Designing a minibinder against a Clostridia DUF4397 domain-containing protein

Target sequence: MFGNECCQQIVSILTDNGVVNFIISPNTYVVNEKRLRRGMNVAAFYDVNLPVPLIYPPQYQAVIITEKRPQENVMVDYFNNRLEAVNNSLKLNVGRGTDVVTPNGQRFTCNLRNRLLIVFYGATTRSIPPQTTPDKIIVMC

Starting binder sequence: GEVTNRILGIFPLPYEEDGYLVFHVAIADDDDYEEFTVKVPLEDIDDGIYSATVEFNGRTYTVYQPYRRRR

This is the structural model for those sequences.
Amino acid sequence: MFGNECCQQIVSILTDNGVVNFIISPNTYVVNEKRLRRGMNVAAFYDVNLPVPLIYPPQYQAVIITEKRPQENVMVDYFNNRLEAVNNSLKLNVGRGTDVVTPNGQRFTCNLRNRLLIVFYGATTRSIPPQTTPDKIIVMC
Amino acid sequence: GEVTNRILGIFPLPYEEDGYLVFHVAIADDDDYEEFTVKVPLEDIDDGIYSATVEFNGRTYTVYQPYRRRR
Repeated sequence: MFGNECCQQIVSILTDNGVVNFIISPNTYVVNEKRLRRGMNVAAFYDVNLPVPLIYPPQYQAVIITEKRPQENVMVDYFNNRLEAVNNSLKLNVGRGTDVVTPNGQRFTCNLRNRLLIVFYGATTRSIPPQTTPDKIIVMC
Repeated sequence: GEVTNRILGIFPLPYEEDGYLVFHVAIADDDDYEEFTVKVPLEDIDDGIYSATVEFNGRTYTVYQPYRRRR
């Protein structure tokens, strides 16, 4: 038997290319345990390495979903020992003001190298890779 | 991958009710959108992926949902 269907929901998100569906399950990390609702702006993330059927609307298993403020950027990626995202898309310069926590909100005090991170940031430099001092990092231990 | 923007709706997974498979879908066209409740007699569905059509703003959309029949 599949998981309990009553513990899952479909969240339909409007994108520039139409509607995309995400299945929210007990395995989905909903940042801050925020109750999702109609009208909320979100960033939702899925595993690109998993096969998906070619259906309409497209439907993915949500790994992570978070509310997203208008001027906020959110990235989920593996960051290497130089704190660079896998495809050279972002480098982190962690500052004193950066809030670094685990998913349950506890302070994270170990090094951030070679970990999957959720990064909340604003401005970046014009370098390659772009660099940022993020506002918040959630370490996906 | 990443998908961002506004939540249009939150729906249950497809379910069986009164001899029908029932599922909900949102369709958007430009700045407009509509939610549909689709009901299909259980005798007409196959395991795997089910499809149905809905009409929105004068256009016909074929919508799909995975479903595994319980018997």

The site has two parts. The binder's first two strands pair with target strands through backbone hydrogen bonds, along target residues Ile10 to Leu14 and Gly39 to Tyr46, with target Arg38 close by. Later binder strands meet a target loop bearing Pro53, Ile55, Tyr56 and Pro57.

All structures here are computer models, and every effect on binding is predicted from them, with nothing measured. Each design mutates the parent sequence, meaning the best binder so far, and is compared with it.

1. Binder Arg6 pairs its backbone with target Leu14 and rests against target Gly39, while binder Phe11 pairs with target Ile10. Is predicted binding lower or higher after R6P/F11P? Much lower. The model can no longer place the binder reliably. Proline has no backbone NH to donate and fits poorly within a strand, so it probably disrupts the pairing, though the two mutations cannot be judged separately. The parent sequence stays.

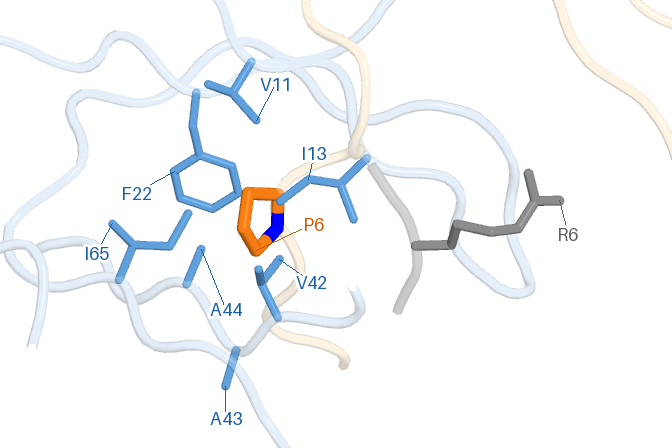
R6P overlaid on the parent's pose near target Val11, Ile13, Phe22 and Val42, with the old side chain gray, the new one orange and target residues blue. Only one of the repeated predictions is pictured each time, with dashes for its possible hydrogen bonds; a bond that most other predictions lack is treated as absent in the text.

2. Binder Leu8 lies against target Leu14 and makes backbone hydrogen bonds to target Ser12 and Arg38; binder Val63 only grazes target Tyr56. If we make L8Y/V63I, do we lose predicted affinity? Yes, it falls, and the pair is dropped. Tyr8 keeps the leucine's contacts, and Ile63 reaches target Tyr56 and Pro57. However, binder Arg6 loses its pairing with target Leu14, and binder Val3 and Ile10 lose some packing. The larger ring may nudge the strand out of place, but either mutation could be responsible.

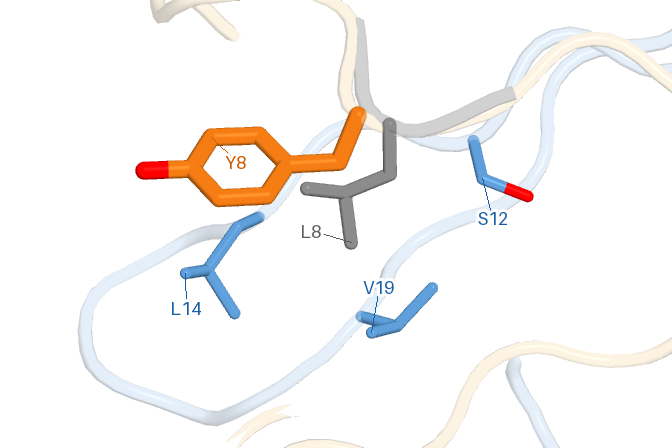
L8Y beside target Ser12, Leu14 and Val19.

3. Binder Ala28 sits just at the edge of contact with target Leu14 and Val19. Does A28N help, hurt or make no difference to modelled binding? It hurts, so alanine stays. The model is unsure how this design sits on the target, leaving no new contacts to interpret. A larger, polar side chain may be a poor fit beside these two nonpolar residues.

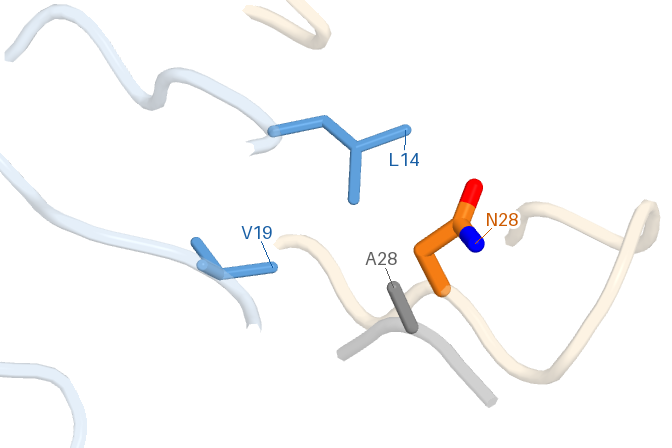
A28N next to target Leu14 and Val19.

4. Binder Glu2, in the first strand, leans on target Phe45. Is computed binding weaker or stronger after E2D? Stronger, and this design becomes the parent sequence. Asp2 touches the same phenylalanine and carries the same negative charge on a side chain one carbon shorter. The contacts do not explain the gain.

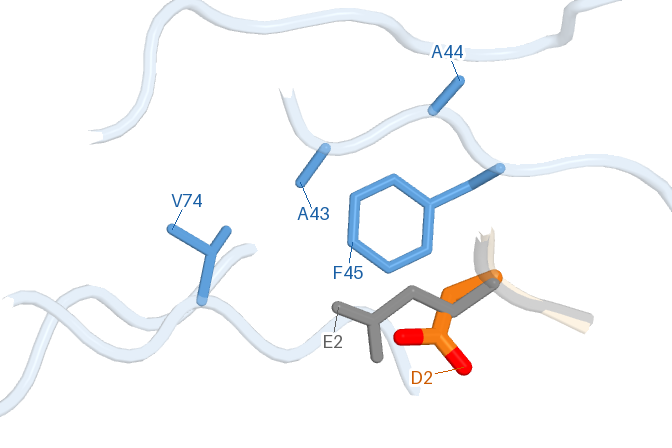
E2D with target Ala43, Ala44, Phe45 and Val74.

5. Binder Ile10 nestles among target Gln9, Val11, Leu36 and Arg37, whereas binder Phe36 has no lasting contact with the target. Does I10F/F36H cost predicted affinity? Yes, and neither mutation is kept. Phe10 retains its other neighbours but loses target Gln9, and His36 also stays clear of the target. Binder Phe11 gains contact with target Ser12, while binder Leu13 and Tyr61 lose target Glu5 and Tyr56, respectively. The cause could be the fit of the new ring, an effect of His36 on the binder's fold, or both.

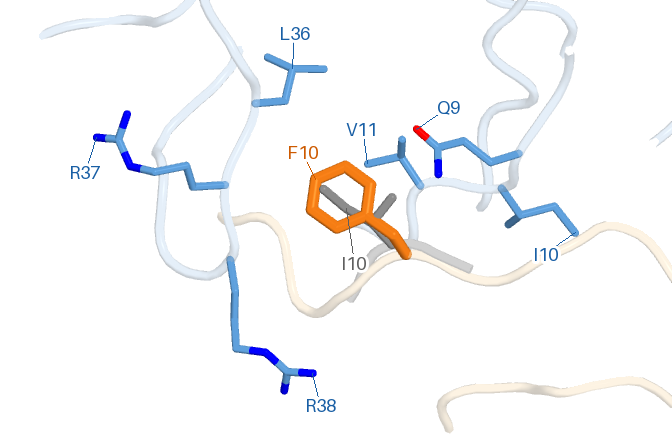
I10F among target Gln9, Val11, Leu36, Arg37 and Arg38.

6. Now binder Ile10 changes alone, in the same hollow formed by target Gln9, Val11, Leu36 and Arg37. Is I10F predicted to help, hurt or be neutral? It hurts, and the parent sequence stands. Phe10 again misses target Gln9. Binder Leu13 shifts from target Glu5 and Ile10 to Gln9, and binder Gln65 loses its hydrogen bond to target Gln59. In this parent, the ring seems to fit only by rearranging nearby contacts, and it is enough to cause a loss without F36H.

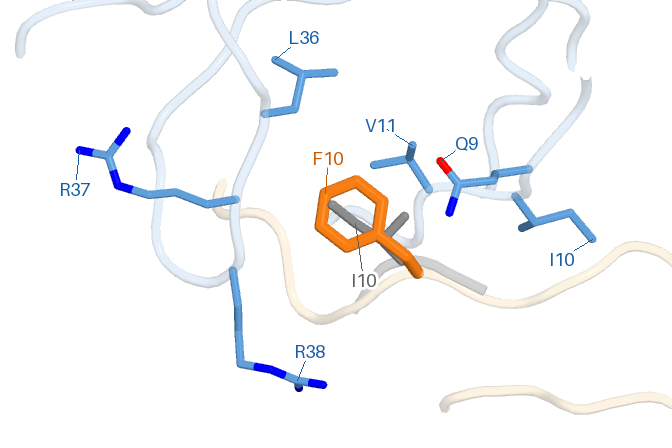
I10F as a single mutation, with target Gln9, Val11, Leu36 and Arg37.

7. At the target loop, binder Val25 touches Pro57 and binder Pro66 touches Ile55. Is predicted binding lower or higher after V25A/P66M? Lower, so both are discarded. Ala25 no longer reaches the target, and Met66 trades target Ile55 for Pro53. Binder Leu13 picks up target Gln9. Thinner nonpolar packing around the loop is a plausible cause, although neither mutation is tested alone.

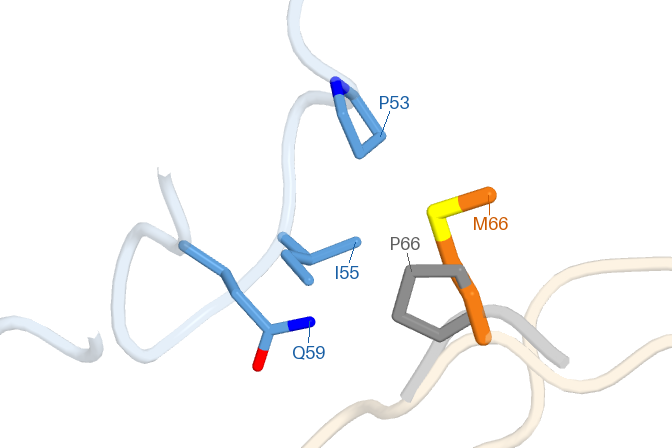
P66M near target Pro53, Ile55 and Gln59.

8. Binder Ala28 skims target Leu14 and Val19, and binder Arg70 only brushes target Glu5. If we make A28Y/R70N, do we lose modelled affinity? Yes, a great deal, and the parent sequence is unchanged. Tyr28 does settle against target Leu14, while Asn70 stays away from the target. At the target loop, binder Val25 loses Pro57 and binder Tyr61 loses Tyr56. Together with A28N, this suggests that position 28 has little spare room, though removing the arginine may also contribute.

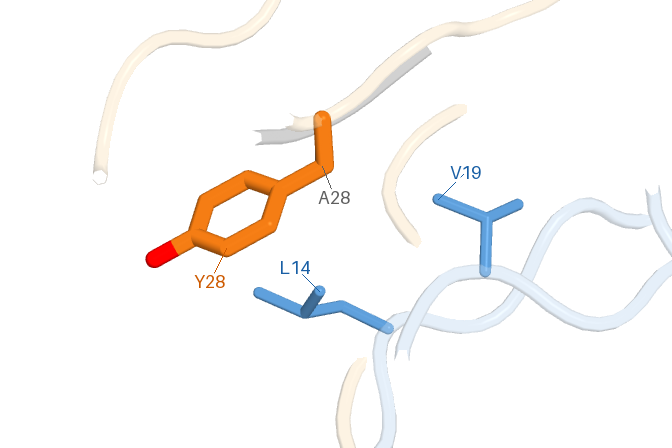
A28Y beside target Leu14 and Val19.

9. Binder Tyr61 rests against target Tyr56. Does Y61Q help, hurt or leave computed binding alone? It helps, and Gln61 joins Asp2 in the parent sequence. Glutamine keeps the contact with target Tyr56, and elsewhere binder Leu8 now touches target Val19. The contact evidently needs no second aromatic ring. A slimmer, more flexible side chain may let the binder settle more comfortably.

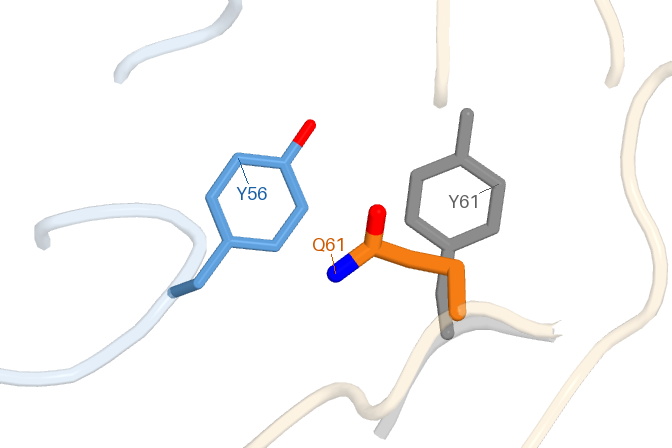
Y61Q next to target Tyr56.

10. Binder Pro66 sits against target Ile55. Is expected binding lower or higher after P66N? Neither; it is essentially the same, and the mutation is not adopted. Asn66 touches target Pro53 instead, while binder Ile49 loses its own contact with that proline. This looks like an exchange of contacts with no net benefit, and it suggests that proline's rigidity is dispensable here.

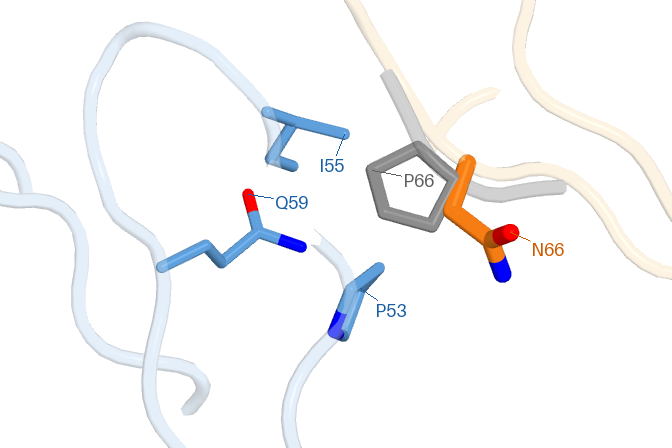
P66N with target Pro53, Ile55 and Gln59.

11. Binder Ile49 contacts both Pro53 and Ile55 in the target loop. If we make I49V, do we lose predicted affinity? Yes, it falls sharply, so isoleucine stays. Val49 loses target Pro53 and hardly reaches Ile55. Valine is equally branched and only one carbon smaller, but that carbon apparently provides the reach needed to meet this nonpolar surface.

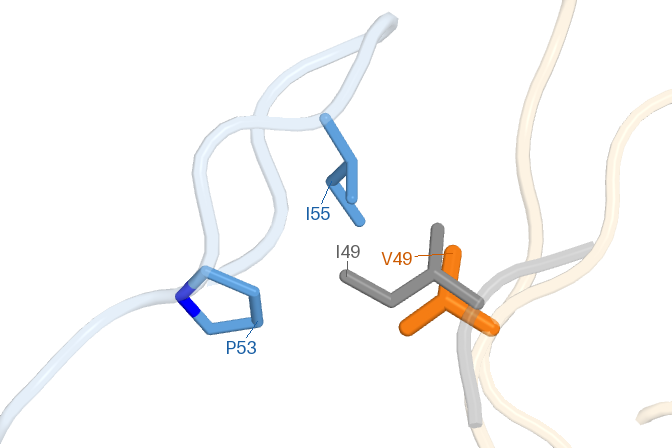
I49V facing target Pro53 and Ile55.

12. Binder Phe11 engages the target through backbone pairing with Ile10. Is F11L helpful, harmful or neutral in the prediction? Very harmful, and it is set aside. Leu11 keeps the same pairing, so the interface contacts do not account for the loss. The ring may support the binder's own structure and hold this strand in position.

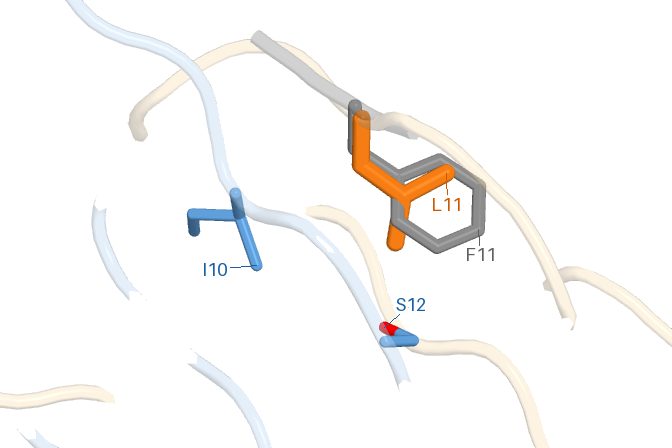
F11L alongside target Ile10 and Ser12.

13. Binder Gly9 pairs its backbone with target Ser12, and binder Pro66 touches target Ile55. Is predicted binding lower or higher after G9A/P66L? Higher, and both mutations enter the parent sequence. Ala9 preserves the pairing, and Leu66 spans target Pro53 and Ile55, whereas methionine and asparagine reached only Pro53. Binder Leu8 loses target Val19, and binder Ile49 gives up target Pro53. Alanine may steady a strand that glycine leaves flexible, and leucine may cover the loop better, but the credit cannot be divided.

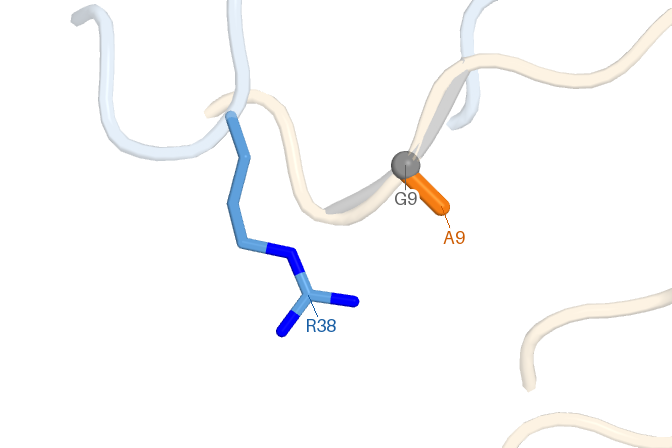
G9A near target Arg38.

14. Binder Glu35 forms a salt bridge with target Arg38. Binder Tyr64 lies against target Ile55 and Tyr56 and pairs with the Tyr56 backbone. Does E35D/Y64H cost modelled affinity? No, it is about level, and the parent sequence is retained. The shorter Asp35 loses the salt bridge, and binder Tyr33 loses its hydrogen bond to the same arginine. His64 gives up packing with target Tyr56, but keeps Ile55 and the pairing and adds a hydrogen bond to the Tyr56 backbone. Either the lost contacts matter little or the new bond offsets them.

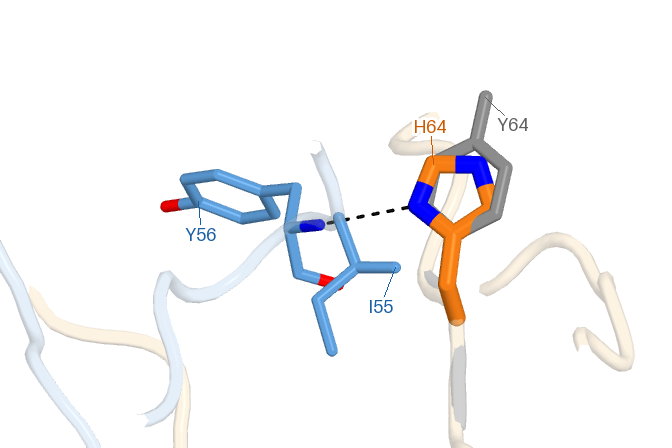
Y64H beside target Ile55 and Tyr56.

15. Binder Leu8 covers target Leu14 while its backbone bonds to target Ser12 and Arg38. Is L8Q predicted to help, hurt or be neutral? It hurts, so leucine remains. Gln8 has the same partners, but binder Val3, Ile10 and Tyr33 lose contacts with target Thr15, Val11 and Arg38, respectively. As with the design containing L8Y, the damage shows up elsewhere. A compact, wholly nonpolar side chain against target Leu14 probably seats the strand best.

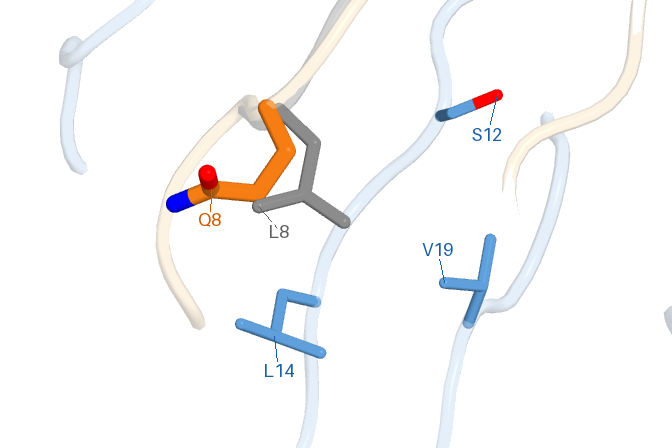
L8Q with target Ser12, Leu14 and Val19.

16. Binder Ile10 still touches target Gln9, Val11, Leu36 and Arg37, in a parent that has since acquired Ala9, Gln61 and Leu66. Is computed binding lower or higher after I10F? Neither; it is about the same, and isoleucine stays. Phe10 loses target Gln9 as before, but now also reaches target Arg38. Binder Leu8 gains target Ser12, while binder Tyr33 loses its bond to target Arg38. The added packing may compensate, so the ring's cost appears to depend on the surrounding sequence.

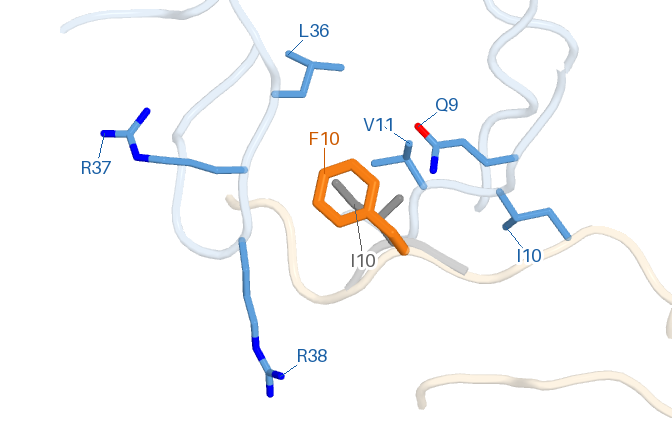
I10F in the updated parent, with target Val11, Leu36, Arg37 and Arg38.

17. Binder Tyr64 contacts target Ile55 and Tyr56 and pairs with the latter's backbone. If we make Y64S, do we lose predicted affinity? No, it holds about steady, and the parent sequence carries on. Like histidine, serine gives up packing with target Tyr56, keeps Ile55 and the pairing, and adds a hydrogen bond to the Tyr56 backbone. Backbone bonding probably matters more at this position than a large ring.

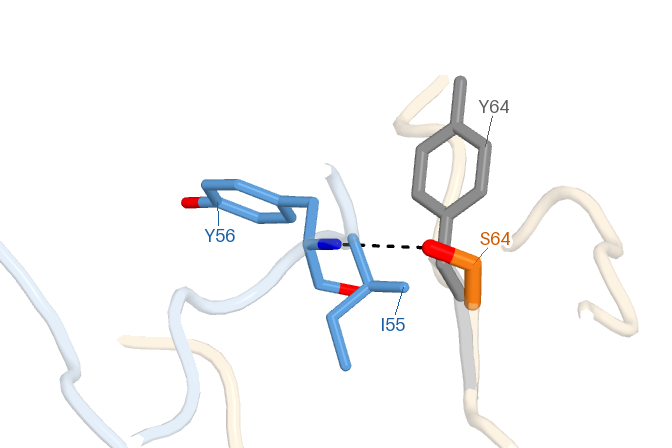
Y64S next to target Ile55 and Tyr56.

18. Binder Asn5 hydrogen-bonds to the backbone of target Leu14, touches target Leu14 and Thr15, and pairs with target Val42. Binder Ala9 pairs with target Ser12. Does N5L/A9K help, hurt or make no difference to modelled binding? It hurts badly and is rejected. Both backbone pairings survive, but Leu5 keeps only Thr15 as a packing partner and cannot replace asparagine's side-chain hydrogen bond. Lys9 brings a positive charge close to target Arg38, which loses its bond to binder Tyr33, and binder Leu13 slips from target Ile10 to Gln9. The missing hydrogen bond and the charge repulsion are both plausible causes.

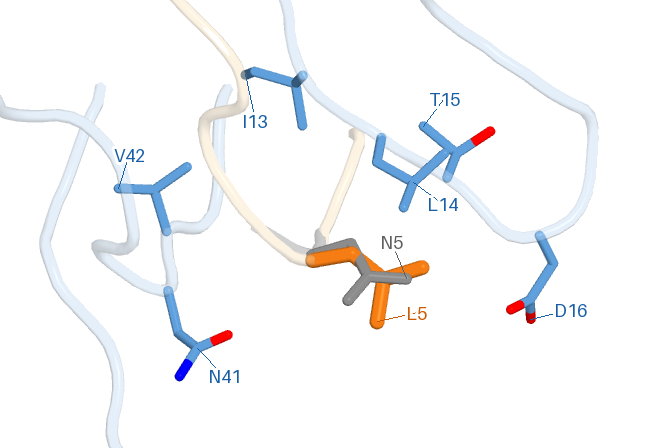
N5L among target Leu14, Thr15, Asn41 and Val42.

The best design overall is design 13, which carries E2D/G9A/Y61Q/P66L. It is predicted to bind far better than the starting sequence, and its interface is modelled with confidence.

Final binder sequence: GDVTNRILAIFPLPYEEDGYLVFHVAIADDDDYEEFTVKVPLEDIDDGIYSATVEFNGRTQTVYQLYRRRR

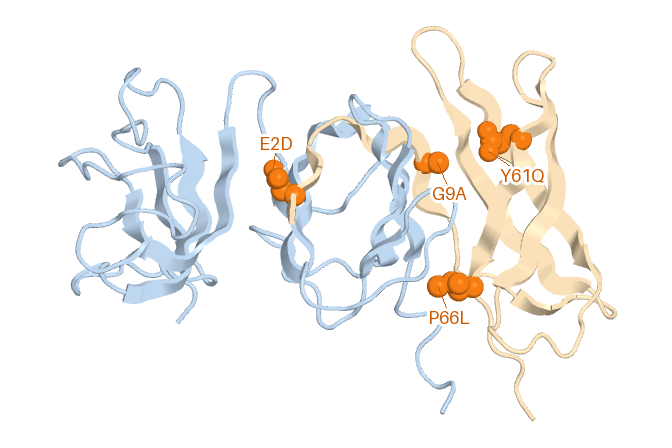
The whole final complex, with the target pale blue, the binder pale orange and side chains that differ from the start shown as orange spheres.

For this target, the predictions favor unbroken backbone pairing along the binder's first two strands. Binder Val3 and Ile7 supply nonpolar packing there, although neither is varied. The models favor aspartate at binder position 2, leucine at 8 against target Leu14, and phenylalanine at 11. Isoleucine is the safer choice at 10, since phenylalanine at best matches it. Asn5, with its bond to the target backbone, and a small uncharged Ala9 are supported only by paired mutations.

At the target loop, the predictions favor the full reach of binder Ile49 toward target Ile55 and glutamine at binder position 61 beside target Tyr56. Leu66 and Val25 add nonpolar contact, again with evidence only from pairs. Binder position 64 tolerates smaller polar residues that keep its backbone pairing.

The predictions argue against prolines in the paired strand, polar or bulky replacements for binder Leu8, anything tried that enlarges binder Ala28, and shortening binder Ile49. A positive charge near target Arg38 is probably also best avoided.